Designing a nanobody against the chemotaxis protein CheW

The target, CheW from Pseudomonadota: MPLDTATRTPQANTSLPPDAVEGDGGQVFVTLTLADQLCGIPVLGVRDVLAEQTITRIPLAPPEIAGSLNLRGRIVTAIDLRRRLRLPPAPAGARRMSVVAEQAGELYALLVDQVAEVMRLDPAQFERNPPTLASAWAEYSQGIYRLETRLLVVLDTARLLAIGAAA

The starting nanobody, numbered sequentially along its chain: EVQLVESGGGLVQPGGSLRLSCAASGSSFIPLYQAWYRQAPGKGRELVAGIFRGGVTNYADSVKGRFTISRDNAKNTLYLQMNSLRPEDTAVYYCAFLARLPGSPPWKEYWGQGTLVTVSS

In silico complex, binder last:
């Protein structure tokens, strides 16, 4: 899917201010996968997307905390979203990516299977969680978008990070 | 503001190669995502390839193995190397940055004007 088909008119070529389109044009997501489920995280709080990084374990940390990583000289807490969502562990040797999110002035690296793309979605198409959504997903999902071929689950970043351990 | 200008489009035979460039100018900016989209006549705009700030890349299935996205941060330039071109790659190619100015909270979309690529014998 394009970054945004409804609002991607060449903005540099229009007489309209860019902010007016951005303010009215819907919400932008970084899309990713976890155990083959397509998910989205609102881009507003996202600060980076990283390929596989060396993660240093933190002894005695909760299981959802994979450890810490170094992002351009800053130590960032890494959260294992498969464990947070009670999903099966990643296959041995699988390379995982990180979405770096900011919450309350702190940075966290959310470990995900893969990052797909950046996508603008119309808030009018947003739906509440269906009743058949598994309970682990429902706890951390704000709702869904029905894309042409797939469901996209919008993750609640604040809830994912509320394990009480912001570094 | 940030302005994006594409270049490198043209007419090429099937099996040929082109390299697209997207030069960014204006204010300093912090990109989250830099990407190439394309729009064929009568079709919607589709993602071709993107690269995130941290270096993660993604490609449309139709171009994997044939196209390579890259960038030169010193020159503020995004590239798309297109090899083994096919008639179905014929489109206007646009670069787009999702970026913000230093000290400004919102990410904004910046789009170029487009450069035409025609693949025909």
């Amino acid at each position: 899917m394009p970054l945004d088909t409804a609002t991607r008119t060449p903005q540099a070529n229009t007489s309209l201010p860019p902010d007016a389109v951005e303010g009215d044009g819907g919400q932008v997501f970084v899309t990713l996968t976890l155990a083959d489920q397509l998910c989205g995280i609102p881009v507003l709080g996202v600060r980076d997307v990283l390929a596989e990084q060396t993660i240093t374990r933190i002894p005695l940390a909760p299981p959802e905390i994979a450890g810490s990583l170094n992002l351009r000289g800053r130590i960032v807490t890494a959260i294992d979203l498969r464990r947070r969502l009670r999903l099966p562990p990643a296959p041995a040797g699988a390379r995982r990516m990180s979405v770096v999110a900011e919450q309350a002035g702190e940075l966290y690296a959310l470990l995900v299977d893969q990052v797909a793309e950046v996508m603008r979605l119309d808030p009018a198409q947003f739906e509440r969680n269906p009743p058949t959504l598994a309970s682990a997903w429902a706890e951390y999902s704000q709702g869904i978008y029905r894309l042409e071929t797939r469901l996209l689950v919008v993750l609640d970043t604040a809830r994912l990070l509320a394990i009480g351990a912001a570094a | 503001e940030v302005q994006l200008v594409e270049s490198g489009g043209g007419l090429v035979q099937p099996g040929g190669s082109l390299r697209l460039s997207c030069a960014a100018s204006g204010s300093s900016f912090i990109p989250l995502y830099q990407a190439w989209y394309r729009q064929a006549p009568g079709k919607g705009r589709e993602l071709v390839a993107g690269i995130f700030r941290g270096g993660v890349t993604n490609y449309a299935d139709s171009v994997k193995g044939r196209f390579t996205i890259s960038r030169d941060n010193a020159k503020n330039t995004l590239y798309l190397q297109m090899n083994s071109l096919r008639p179905e790659d014929t489109a206007v190619y646009y670069c787009a940055f999702l970026a913000r100015l230093p000290g400004s909270p919102p990410w904004k979309e910046y789009w170029g004007q487009g450069t035409l690529v025609t693949v025909s014998s």

Every structure and outcome here is a prediction, and none comes from measurement.

The L32Y, R100W variant is dropped, as it is predicted to bind far worse than the starting design. The binder's Leu32 rests against target Val43, Val46 and Asp48, while its Arg100 lies near the like charge of target Arg47. Tryptophan would remove that repulsion, but the edited nanobody cannot be placed reliably, so contacts cannot show which edit does the harm.

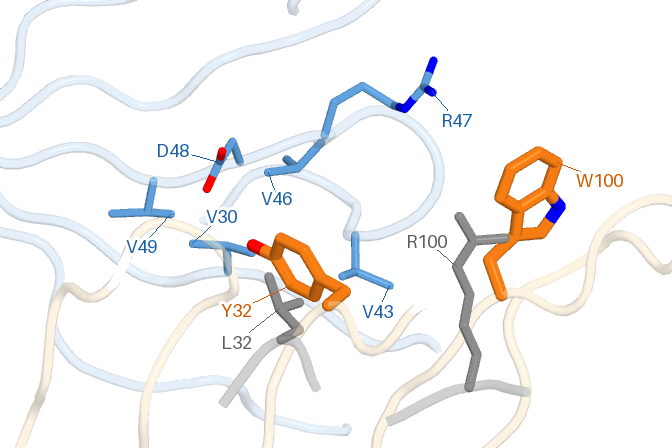
L32Y and R100W, with old side chains gray, new ones orange and target residues, including Val43, Val46, Arg47 and Asp48, blue. Dashes in these pictures mark polar contacts in a single prediction; some don't hold up in repeat predictions, and the text doesn't count them.

The F52L, G55E variant's predicted binding falls far short of the best design so far, still the starting one. In CDR2, Phe52 covers a hydrophobic patch of target Val30, Val49, Val115 and Val118, and Gly55 grazes Val49. No dependable complex emerges after the edits. Leucine may cover the patch poorly, or glutamate may fit badly where glycine sits.

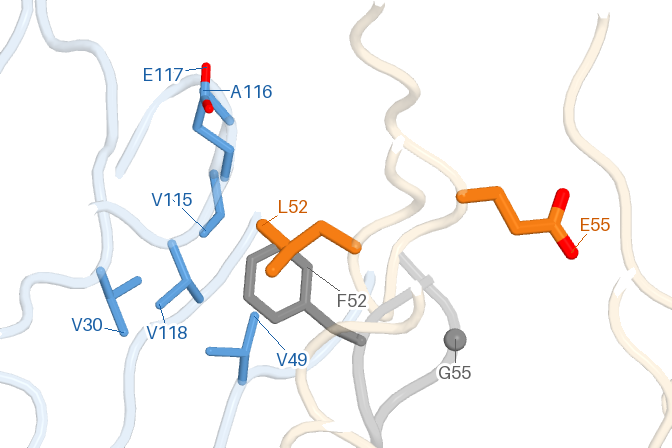
F52L and G55E beside target Val30, Val49, Val115 and Val118.

The L98W variant's affinity is estimated to be higher than that of the best design so far, and the edit is kept. Leu98 in CDR3 only brushes target Val28, Val43 and Val118, whereas tryptophan settles against Val118. The nanobody also moves, bringing its Tyr33 against target Glu117, so the gain may owe as much to repositioning as to the larger side chain.

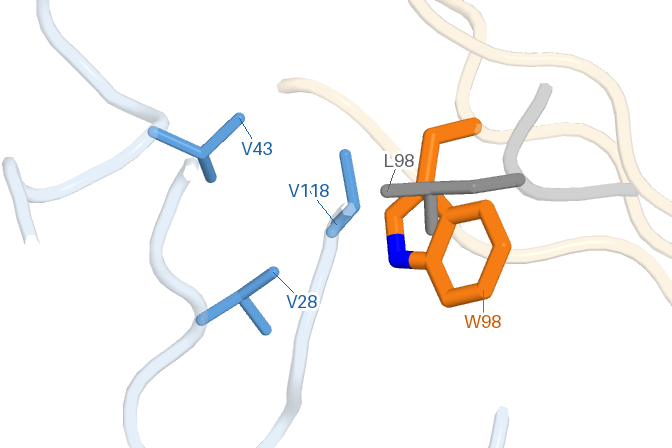
L98W with target Val28, Val43 and Val118.

Our model suggests that G54Y hinders recognition of the target, so glycine stays. The backbone of Gly54 in CDR2 hydrogen-bonds to target Asp48 and the backbone of Val49. Tyrosine trades these bonds for contact with Asp48 and Leu50 and a hydrogen bond to target Arg72, while the binder's Arg53 loses its hold on Arg47 and Asp48. The bulky ring probably disturbs the loop's close fit to this strand.

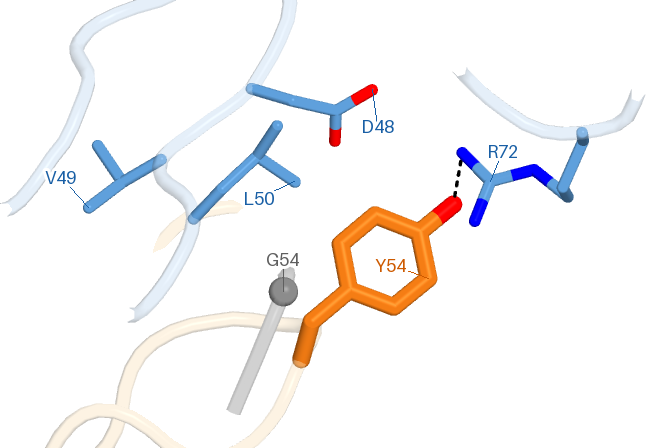
G54Y with target Asp48, Val49, Leu50 and Arg72.

The E109M variant is predicted to bind far worse and is discarded. Glu109 in CDR3 forms a salt bridge with target Arg120, whereas neutral methionine merely skims target Glu22. The binder's Trp107 also loses its hydrogen bonds to the target backbone at Val43 and Val46, suggesting that the charge pair helps position the loop.

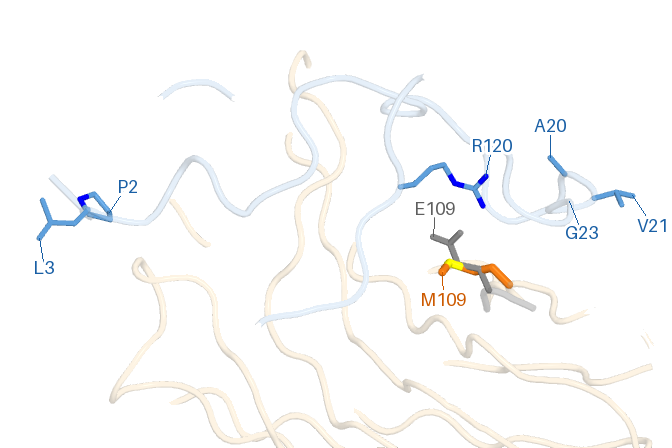
E109M with target Arg120 and residues including Ala20 and Val21.

The Y33N variant is dropped, with far weaker predicted binding. Tyr33 in CDR1 lies across target Glu117 and Val118, but asparagine reaches only Val118. A broad ring seems better suited to covering this stretch of strand than a short polar group.

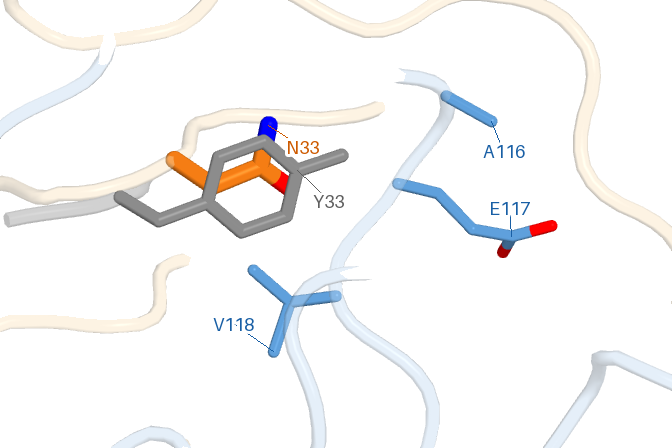
Y33N beside target Ala116, Glu117 and Val118.

The W107Y, E109M, Y110M variant greatly underperforms the best design so far in computed binding and is set aside. In CDR3, Trp107 nestles against target Val43, Leu44 and Val46 and hydrogen-bonds to the backbone there, while tyrosine makes only glancing contact. The salt bridge to target Arg120 disappears again, and binder position 110 stays unengaged. Since E109M alone is already very damaging, the cost of the other edits is unknown.

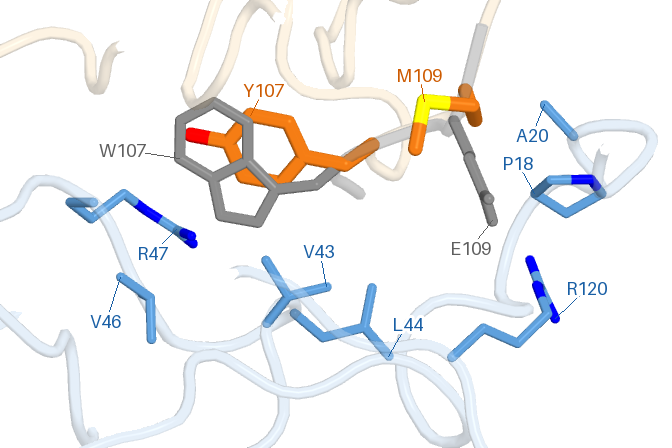
W107Y and E109M with target Val43, Leu44, Val46 and Arg120.

The Y33V, R53Q, V56Y variant's affinity is estimated to be far lower than that of the best design so far, which stands. Val33 loses target Glu117, and Gln53 lacks arginine's hydrogen bond to the backbone of target Arg47. In CDR2, Tyr56 gives up valine's contacts with target Val49, Leu50 and Ala51, keeps Met97 and bonds to the Val115 backbone. The binder's Phe52 also slips off part of the valine patch. No single edit can be blamed.

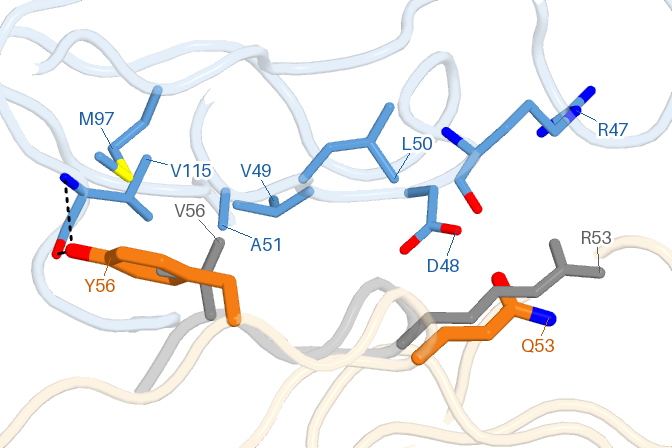
V56Y and R53Q with target residues Arg47 through Ala51, Met97 and Val115.

Our model suggests that Y33W with F52W enhances recognition of the target, and both are carried forward. Trp33 keeps tyrosine's contacts with target Glu117 and Val118. Trp52 retains the valine patch and Glu117, and adds contact with target Ala116 and a hydrogen bond to its backbone. Larger rings plausibly cover these strands more fully, though this design cannot divide the credit.

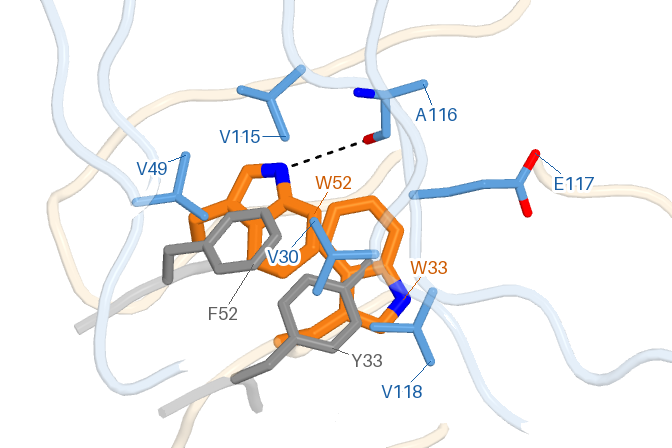
F52W and Y33W with target Val30, Val49 and Val115 through Val118.

The R53Y variant is expected to bind worse and is not kept. Tyrosine still leans on target Asp48 and removes a positive charge near target Arg72, but the hydrogen bond to the Arg47 backbone goes, and the binder's Trp52 loses Ala116. Arginine's bonding apparently outweighs the nearby repulsion.

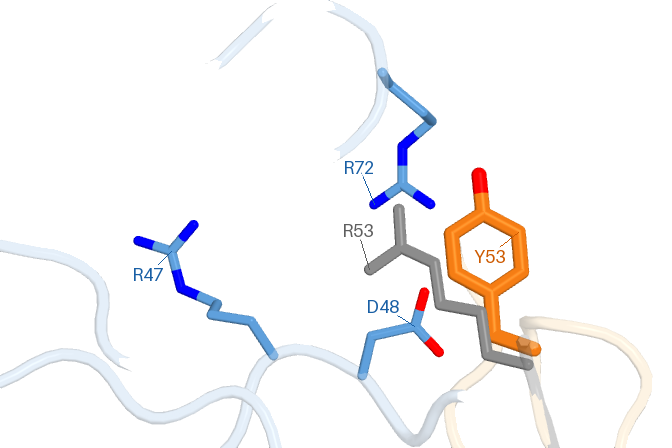
R53Y with target Arg47, Asp48 and Arg72.

The L32D, R53N, K108S variant is dropped, its modelled binding being far worse. Leu32 in CDR1 touches target Val46 and Asp48, and Arg53 holds Arg47 and Asp48, but neither replacement makes lasting contact. Binder position 108 is unengaged before and after. Aspartate probably suits neither a valine nor another acid as a neighbor, although its effect is not isolated.

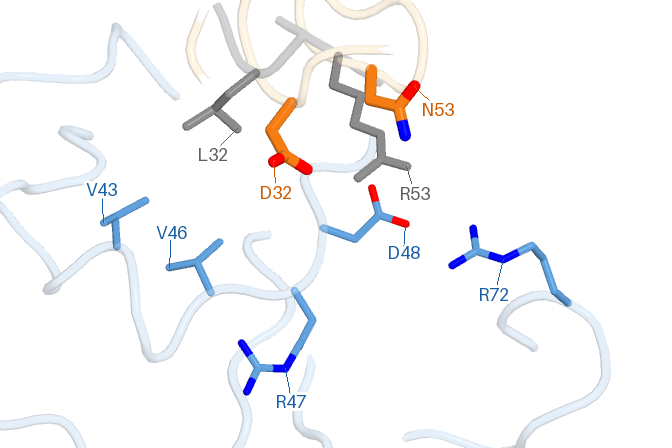
R53N and L32D with target Val46, Arg47, Asp48 and Arg72.

The K108W, Y110I variant's predicted binding parallels that of the best design so far, and neither edit is adopted. Neither original CDR3 residue engages the target consistently. Trp108 only flanks target Pro17 and Pro18 lightly, and Ile110 finds no regular partner, which fits the unchanged outcome.

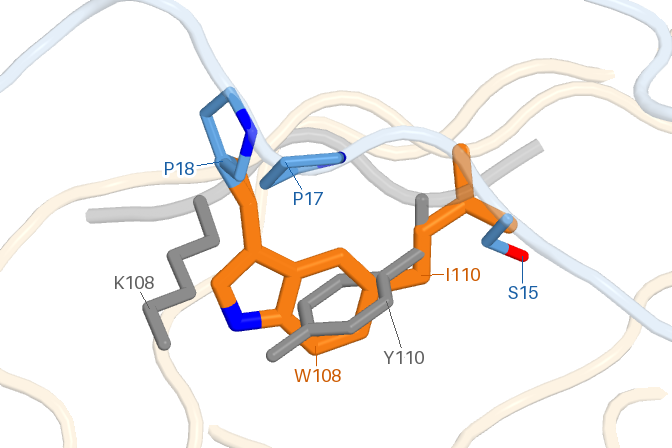
K108W and Y110I with target Ser15, Pro17 and Pro18.

The W98T variant's affinity is estimated to be higher than that of the best design so far, so threonine is kept. By now Trp98 rests against target Val28, Val43 and Val118, and threonine hardly reaches the latter two, so local contacts do not explain the gain. As the nanobody resettles, its framework Tyr37 gains hydrogen bonds to target Glu117 and the Val118 backbone, while Trp52 loses its bond to Ala116. As with L98W, the benefit may lie in how the whole binder sits.

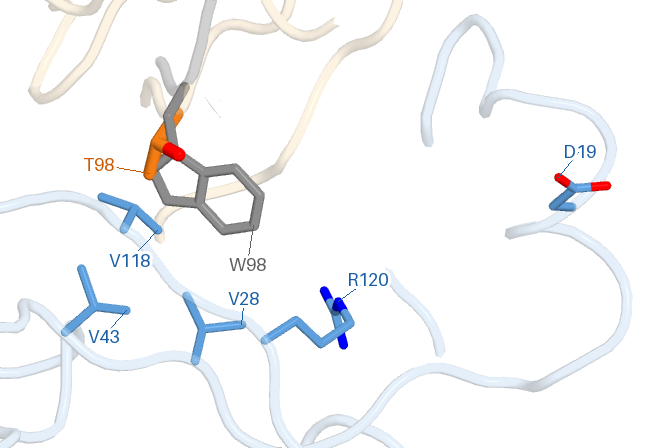
W98T with target Val28, Val43 and Val118.

Our model suggests that W33Y hinders recognition of the target, so tryptophan stays. Either ring contacts target Glu117 and Val118. With tyrosine, the binder's Trp52 regains its bond to the Ala116 backbone, but its Tyr37 loses the bond to Glu117. The larger ring may support a better overall fit.

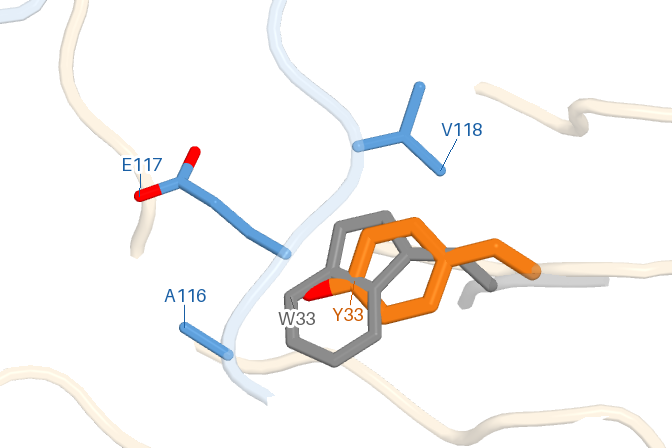
W33Y beside target Ala116, Glu117 and Val118.

The P31A, G54S, P105E variant is predicted to bind better, and all three edits are kept. Glu105 in CDR3 forms a salt bridge with target Arg47, where proline has no stable partner. Ser54, unlike tyrosine, maintains hydrogen bonding to target Asp48 and the Val49 backbone, and position 31 in CDR1 remains out of contact. The new charge pair is a plausible cause, but it is not tested alone.

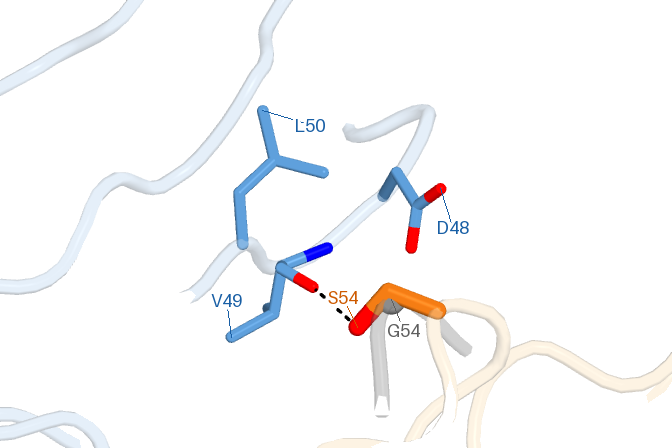
G54S with target Asp48, Val49 and Leu50.

The best design overall carries P31A, Y33W, F52W, G54S, L98T and P105E. Its interface is modelled with confidence, and it is predicted to bind far better than the start.

Its sequence: EVQLVESGGGLVQPGGSLRLSCAASGSSFIALWQAWYRQAPGKGRELVAGIWRSGVTNYADSVKGRFTISRDNAKNTLYLQMNSLRPEDTAVYYCAFTARLPGSEPWKEYWGQGTLVTVSS

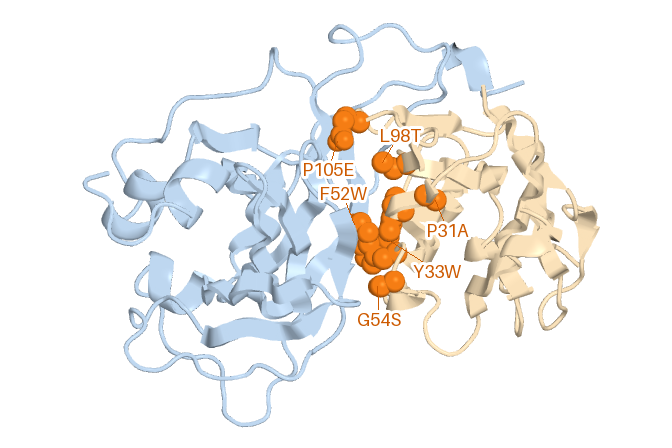
The whole final complex, with the target pale blue, the binder pale orange and side chains that differ from the start as orange spheres.

Against CheW, the predictions favor large aromatic side chains at binder positions 33 and 52, covering target Glu117 and the valine patch around Val118, with the binder's Tyr37 hydrogen-bonding alongside. Along target residues 43 to 51, they favor a binder with hydrophobic Leu32 and Val56, hydrogen-bonding Arg53 and Trp107, and a small residue at 54. Glutamate is preferred at binder position 109, opposite target Arg120, and perhaps at 105, opposite Arg47. Threonine beats tryptophan at 98 once Trp33 and Trp52 are present. The evidence at 32, 52, 56, 105 and 107 comes only from combined edits. The changes to avoid are shrinking residue 33, replacing Arg53 with tyrosine, adding bulk at 54 and removing the charge at 109.